# Fitting a minibinder to an acidic face of an IclR family regulator

This site on an IclR family transcriptional regulator from Pseudomonadota posed a mixed chemical problem. A binder had to cover a loop tryptophan and an adjoining helix while accommodating many glutamates, whose charges are costly to bury without partners.

Target: MTNVTARRGIQSVEIAFRILSALQTSERALPLKEIAALSELSPSATSNYMISLVRTGLASTDEKPGCYKLGPASLALGMSAINQLDGFDIVRREVIALREATLSGAAVTAWTEDGPVSLFKQEGQTRSILELRTGLIPLVTTAAGKLFIACLQPGRTDDLISRELSAEQEWSPASLREEAITELRTCGFTTVHRGDMGYVSVAAPIWDRDGYLRFAISLIGSPATLDTEIEGKQIKALLDSAVRATVALGGKVPSKIG

Starting binder: GLKGYLKELQEKKDGFISELNYIIKNPEDKEKQEKRLKKVMRSQKKFSRLFMENTGGITKEEWKELEEEFIKFAREFEETVEEAREKLAS

The predicted pose of the binder on its target:
Amino acid sequence: MTNVTARRGIQSVEIAFRILSALQTSERALPLKEIAALSELSPSATSNYMISLVRTGLASTDEKPGCYKLGPASLALGMSAINQLDGFDIVRREVIALREATLSGAAVTAWTEDGPVSLFKQEGQTRSILELRTGLIPLVTTAAGKLFIACLQPGRTDDLISRELSAEQEWSPASLREEAITELRTCGFTTVHRGDMGYVSVAAPIWDRDGYLRFAISLIGSPATLDTEIEGKQIKALLDSAVRATVALGGKVPSKIG
Amino acid sequence: GLKGYLKELQEKKDGFISELNYIIKNPEDKEKQEKRLKKVMRSQKKFSRLFMENTGGITKEEWKELEEEFIKFAREFEETVEEAREKLAS
């Protein structure tokens, strides 16, 4: 939904979600002042929202008053939401099989309004410097994120891309999108090299029955262990897994990507 | 500077397109030409990554011009690859 100006929602619910989004992006419990800054609210207004969020269990004061993280109600809602996803069991099984076939880390990712969310992972045979994570992942620096950049409309991705770019990164969302589209159309998968972090990742699309990108399935590993060559054995396994998942979902490959 | 980047981009584009046009004009040995096509795709993928990683030290106005040319490069490459695929499939 790109524009809903004709209908009015409930502002306090929308503001509460901004707070929950701030908590979602952090690996640690956040103090009230930090939540307020991230949510663009005063500390006193934030405090009032936190009272309600704690009462419902959506937030928790795990260790000390004044520091908050996502609470058990948020966990329950997320697990229920995953169970409601069409095709999640299919892609979970593909991730397991893909990891076994390649011995590399494997994961599956879906899109949300806050960006790509890793739903399920399998660690590779060799522990890497970077552990695989579930939850919200970077859009620009992951192969799964690059797939969503290539396949989704600019209005869904460009603000998120801009938030991730540093002042030192000069390439625009348009340039990043075009490179991703070209790679996906010519090679069938996307690649991100993080030599600075000691890993490489690749991702392939899983399409729904309407031809939209439903999931990204990924391999992650070190440059020494994950062969990203177009005709490589691991890339073939990745692409075959994506095709099987697409077929099992009743999905169809769109005639034009991007 | 910008002129150096634009020259590099143009030279690589000309090289990739020349290789693809050779495949398009000579489709009969499909196995050999598919191997050439995949090599060109690997080379373009590597070039684009390194080019994007190593570009810097130019103004915002120069970035705009470079980005427009990079987008043109990427689109022309993709379209020509598709043409080569169609020739090899027929």

All structures and outcomes here were computed rather than measured, with each swap judged by how a model rated the predicted interface.

The 90-residue binder met the target mainly through its helices 2 and 3. Below, residues numbered up to 90 are the binder's, and all higher numbers are the target's. Each mutant was built from, and compared with, the incumbent, meaning the best design up to that point.

## Helix 2 and the target's loops

The first mutant combined Arg42→Leu with Glu67→Ser and ranked far worse than the start. On helix 2, Arg42 had formed a salt bridge with Glu229 and leaned on Ile230. On helix 3, Glu67 had lain against Trp171 and hydrogen-bonded to Ser172 and Ser175. The mutant could not be placed reliably, so the loss of these polar links is only a plausible cause.

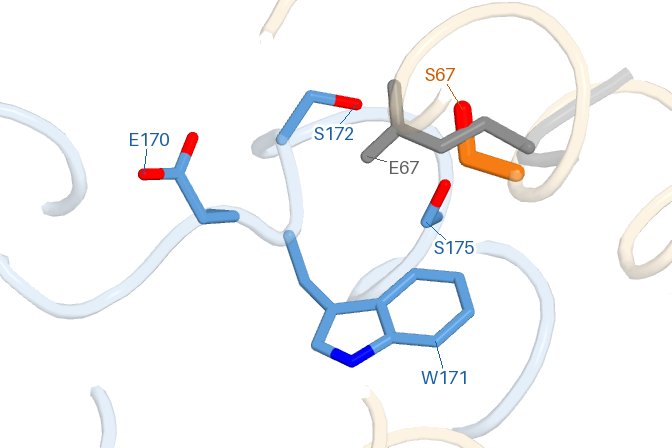
Glu67→Ser laid onto the earlier pose, with the old side chain gray, the new one orange, and target Glu170, Trp171, Ser172 and Ser175 blue. Here and below, any dashes link polar atoms that lie close in one sampled model; the text counts only contacts that most of the models share.

Met41→Ile with Glu79→Asp gave a far better predicted binder, which became the incumbent. Met41 had rested on Thr186, and isoleucine kept that contact while also reaching Ile230. Its compact, branched shape may suit this small nonpolar patch. Position 79 on helix 3 had no steady target contact before or after, though its contribution was not separated.

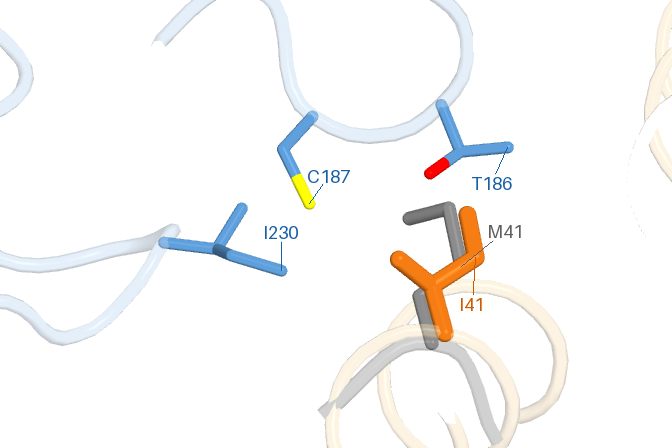
Met41→Ile beside target Thr186, Cys187 and Ile230.

With Ile41→Tyr and Lys45→Arg, the design ranked far worse. Ile41 had spanned Thr186 and Ile230, while Lys45, one turn along, had paired with Glu183 and hydrogen-bonded to Thr191. No dependable pose emerged. Since arginine preserved the charge, bulk or geometry at either position seems the likelier problem.

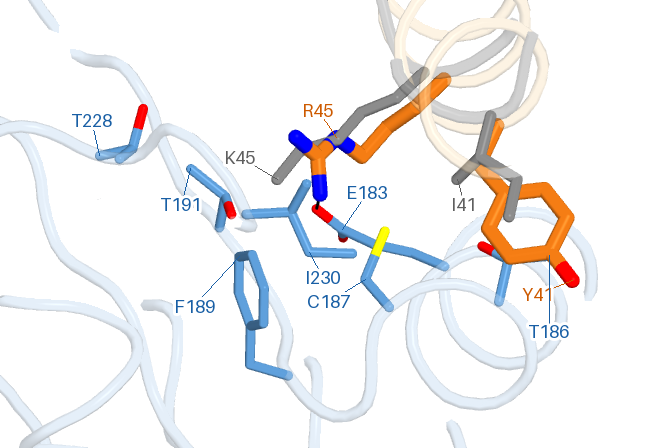
Lys45→Arg and Ile41→Tyr among target Glu183, Thr186, Thr191 and Ile230.

## Around the target's tryptophan

Gln44→Val plus Thr55→Ile made a far poorer predicted binder. Gln44 on helix 2 had only grazed Thr182, whereas Thr55, in the loop between helices 2 and 3, had sat against Trp171. Both swaps replaced polar groups with branched hydrocarbon, but without a trustworthy pose the contacts could not explain the drop.

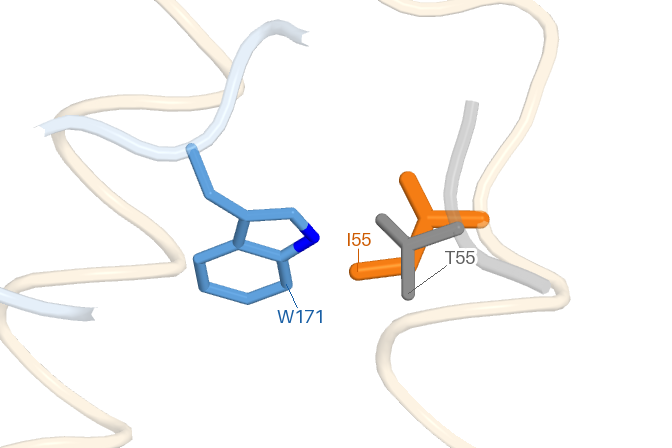
Thr55→Ile laid onto the earlier pose beside target Trp171.

The mutant carrying Phe51→Asp and Met52→His on helix 2 ranked far worse. Both original residues had covered Trp171, and Met52 had also made a backbone hydrogen bond to it and reached Leu176 and Glu179. Asp51 made no lasting contact, His52 only rested against Trp171, and Thr55 and Leu66 came away from the ring too. The more polar side chains probably disrupted the nonpolar cradle around the tryptophan.

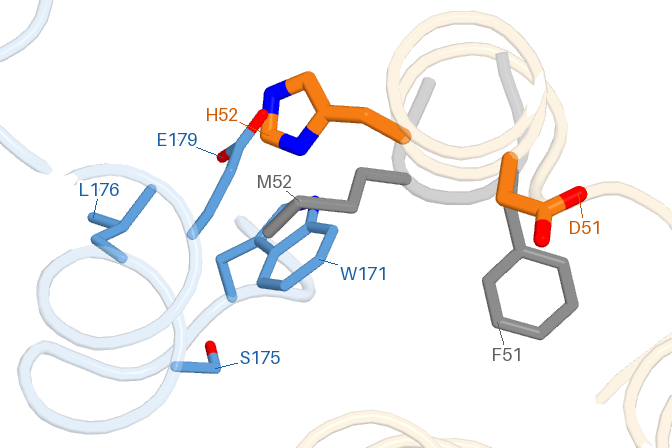
Met52→His and Phe51→Asp near target Trp171, Ser175, Leu176 and Glu179.

## Along helix 3 and across to helix 2

Swapping Phe77→Lys and Glu78→Tyr produced a far poorer predicted binder. Phe77 had covered Thr186, and Glu78 had formed a salt bridge with Arg185 while lying near the like-charged Glu178. The model found no convincing placement. A charge at a nonpolar contact, or a large ring facing the target helix, could each have been responsible.

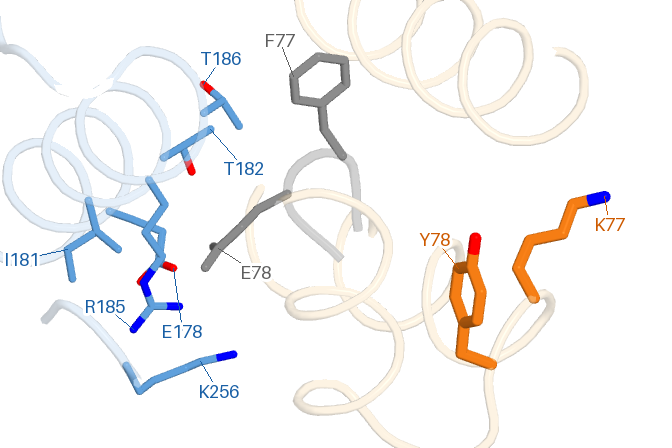
Glu78→Tyr and Phe77→Lys laid onto the earlier pose near target Glu178, Thr182, Arg185 and Thr186.

Trp63→Arg and Arg85→Leu, at opposite ends of helix 3, ranked better and were carried forward. Trp63 had touched Glu170 and Trp171, whereas arginine formed a salt bridge with Glu170. Leu85 gave up Arg85's hydrogen bonds to the backbone of Arg185 and Thr186, while Glu78 gained one to the backbone of Thr182. The new charge pair may have outweighed the losses, though neither swap was tested alone.

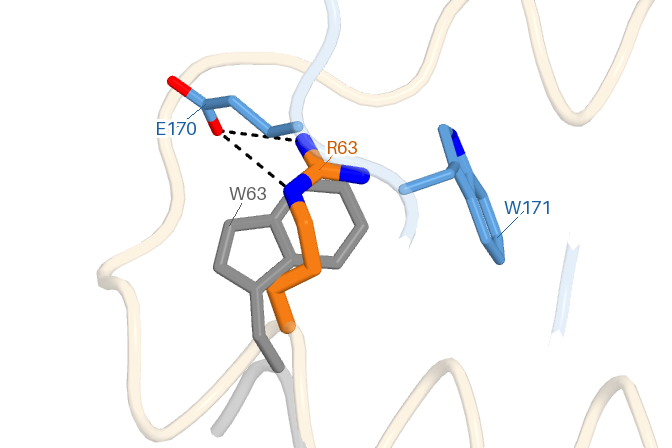
Trp63→Arg beside target Glu170 and Trp171.

Pairing Lys45→Phe with Arg63→Tyr gave a far poorer predicted binder. Lys45 had engaged Glu183 and Thr191, and Arg63 had engaged Glu170. Neutral aromatic rings can supply neither salt bridge, which may be why the prediction settled on no reliable arrangement.

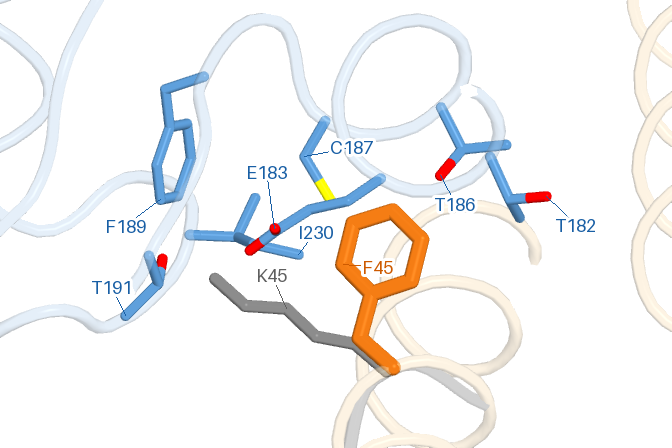
Lys45→Phe laid onto the earlier pose among target Glu183, Thr186, Phe189 and Thr191.

## Facing the target helix

The Ile41→Tyr and Gln44→Lys mutant ranked far worse. Where Ile41 had rested on Thr186, tyrosine spread across Thr182, Glu183, Thr186 and Cys187, while Lys44 lost glutamine's faint touch on Thr182. The binder also sat differently, so wider contact did not mean a better fit. Both mutants containing Tyr41 fared badly, suggesting that the ring was too large here.

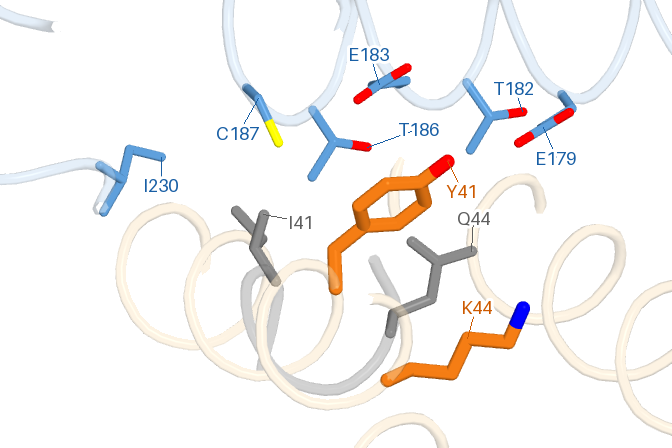
Ile41→Tyr and Gln44→Lys near target Thr182, Glu183, Thr186 and Cys187.

Phe73→Tyr with Glu78→Ala yielded a better predicted binder and a new incumbent. Position 73 made no steady target contact in either form. Glu78 had bonded to Thr182 and Arg185, but close to the negative Glu178. Alanine fitted against Thr182 and Arg185, and both Asp79 and Glu82 picked up salt bridges to that arginine. Relief of repulsion with the arginine still paired is a reasonable reading, though Tyr73 may have contributed.

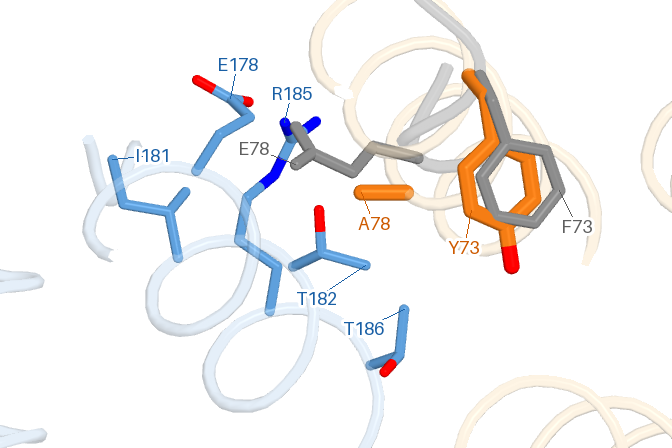
Glu78→Ala and Phe73→Tyr with target Glu178, Thr182, Arg185 and Thr186.

After Arg42→Asn and Ala74→Leu, the design ranked about the same, and the incumbent stayed. Arg42's salt bridges to Glu229 and Glu231 became hydrogen bonds from asparagine, which also bonded to the backbone of Ile230. Leu74 kept the backbone hydrogen bond to Thr182 and reached Glu178 and Glu179, while Phe70 lost its contact with Glu179. Gains and losses appeared to balance.

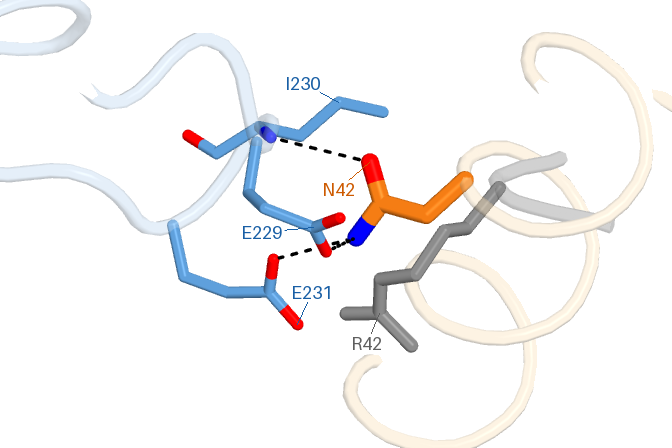
Arg42→Asn beside target Glu229, Ile230 and Glu231.

Met52→Tyr together with Glu82→Lys ranked far worse. Tyr52 kept methionine's contacts with Trp171 but met Ser175 and Leu176 instead of Glu179, and Phe51 lost its hold on the tryptophan. Lys82 merely brushed Arg185, where glutamate had formed a salt bridge. Crowding near the tryptophan, the charge reversal, or both could explain the result.

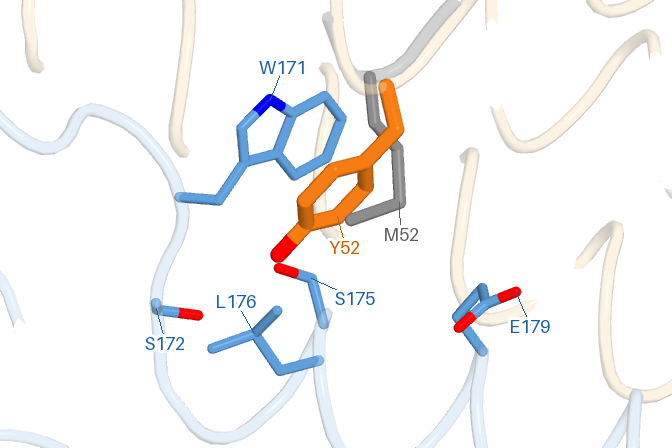
Met52→Tyr among target Trp171, Ser175, Leu176 and Glu179.

## Near the target's Ser175 and Glu178

Ile71→Arg with Glu82→Asp was about as good a predicted binder as the incumbent and was not adopted. Arginine retained isoleucine's contacts with Ala174, Ser175 and Glu178, perhaps through its long hydrocarbon stem, and added a hydrogen bond to Ser175. Asp82 preserved the salt bridge to Arg185, although elsewhere Leu66 slipped off Trp171.

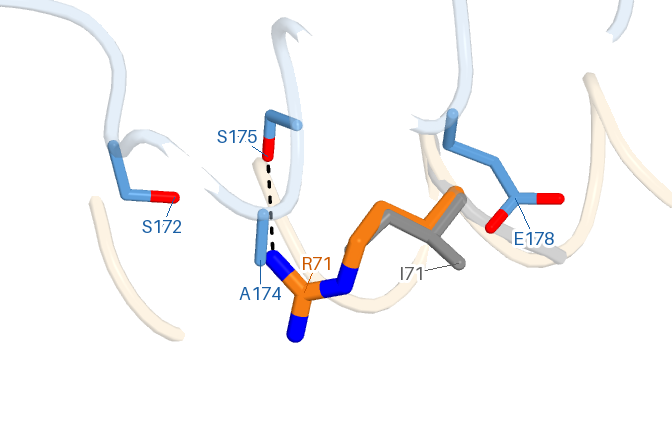
Ile71→Arg near target Ser172, Ala174, Ser175 and Glu178.

Combining Arg49→Leu and Ile71→Asn made a poorer predicted binder. On helix 2, position 49 traded contact with His193 for Glu179. Asn71 hydrogen-bonded to Ser175 and still met Glu178, but no longer covered Ala174, and Arg42 lost its salt bridge to Glu231. Thinner packing at 71 may have mattered, but its effect cannot be separated from that of Leu49.

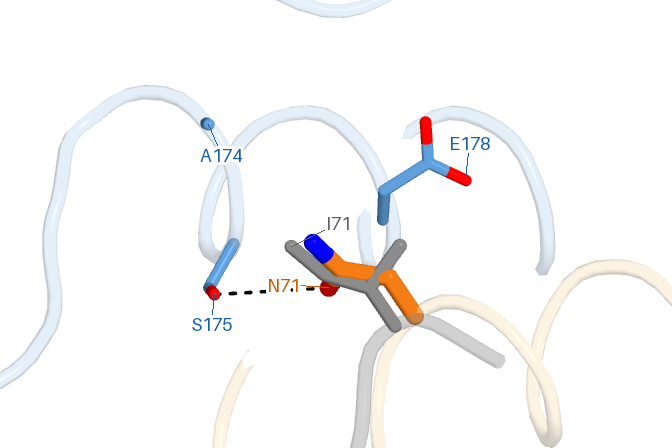
Ile71→Asn beside target Ala174, Ser175 and Glu178.

The ranking hardly moved with Arg49→Asn and Arg75→Lys, so neither was kept. Asn49 left His193 and only skimmed Glu179, while Lys75 stayed against Glu178 without arginine's salt bridge. Arg42 again lost its pairing with Glu231, and Arg63 gained contact with Trp171. The lost interactions therefore seemed dispensable, at least in this combination.

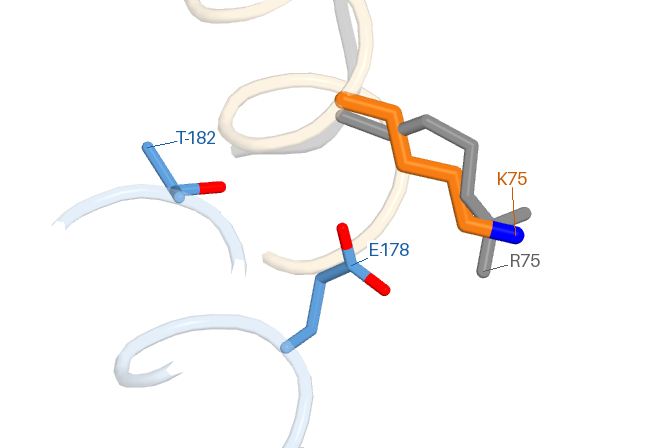
Arg75→Lys beside target Glu178 and Thr182.

## Opposite the target's Glu170 and Glu183

A mutant with Arg63→Thr and Leu66→Tyr ranked worse. The short, neutral threonine scarcely reached Glu170, arginine's former salt bridge partner. Tyr66 lay against Trp171 as leucine had, but Thr55 lost a hydrogen bond to that tryptophan. The result was consistent with a useful positive charge at 63, though the larger ring at 66 could also have cost something.

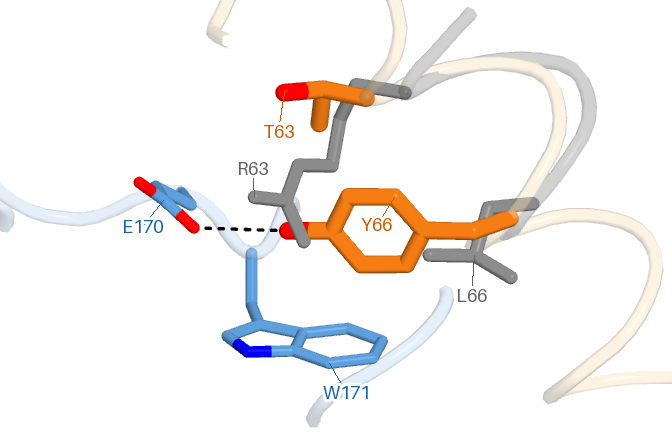
Arg63→Thr and Leu66→Tyr near target Glu170 and Trp171.

Lys45→Asp with Glu82→Tyr was a far poorer predicted binder. Lys45 had linked Glu183 and Thr191, and Glu82 had paired with Arg185. No credible pose was found, but aspartate would be expected to repel Glu183, and tyrosine lacks the charge to replace Glu82.

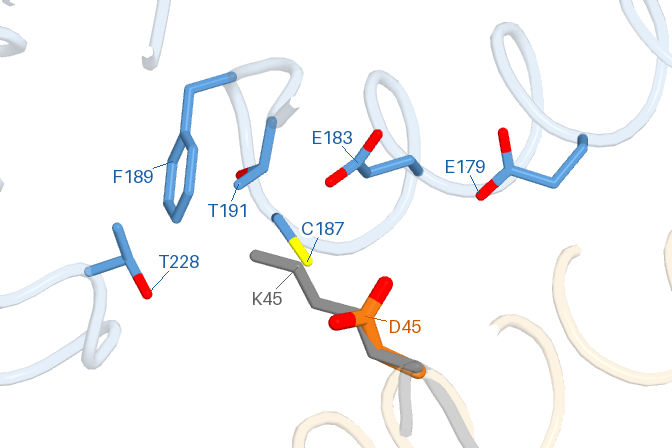
Lys45→Asp among target Glu179, Glu183, Phe189 and Thr191.

## The interface as a whole

The best design overall carried Met41→Ile, Trp63→Arg, Phe73→Tyr, Glu78→Ala, Glu79→Asp and Arg85→Leu. It ranked far better than the start, and its interface was predicted with confidence.

Final binder: GLKGYLKELQEKKDGFISELNYIIKNPEDKEKQEKRLKKVIRSQKKFSRLFMENTGGITKEERKELEEEFIKYAREFADTVEEALEKLAS

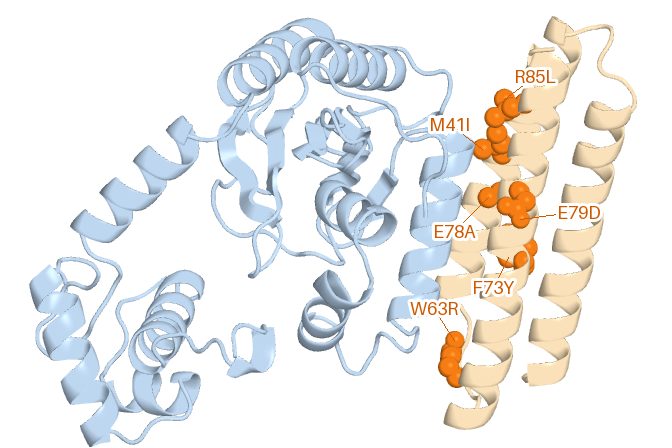
The final complex, with the target pale blue, the binder pale orange, and side chains that differ from the start as orange spheres.

Because swaps came in pairs, the preferences at single positions remain inferences. The predictions favored a largely nonpolar cradle for the target's Trp171, built from binder Phe51, Met52, Thr55, Leu66 and Phe70, with Glu67 hydrogen-bonding to Ser172 alongside. Along the target helix they favored compact Ile41, Phe77 and Val81 around Thr186, a small neutral residue at 78, and a side chain at 71 able to cover Ala174.

Around this packing, they favored complementary charges: Lys45 for Glu183, Arg63 for Glu170, and acids at 79 and 82 for Arg185. Position 42 accepted arginine or asparagine as a polar partner for Glu229 and Glu231, while 49, 74 and 75 allowed some latitude. The changes to avoid, by these predictions, were replacing Lys45, putting tyrosine at 41, 52 or 78, charging the aromatic positions 51 and 77, and removing the acid at 67 or 82.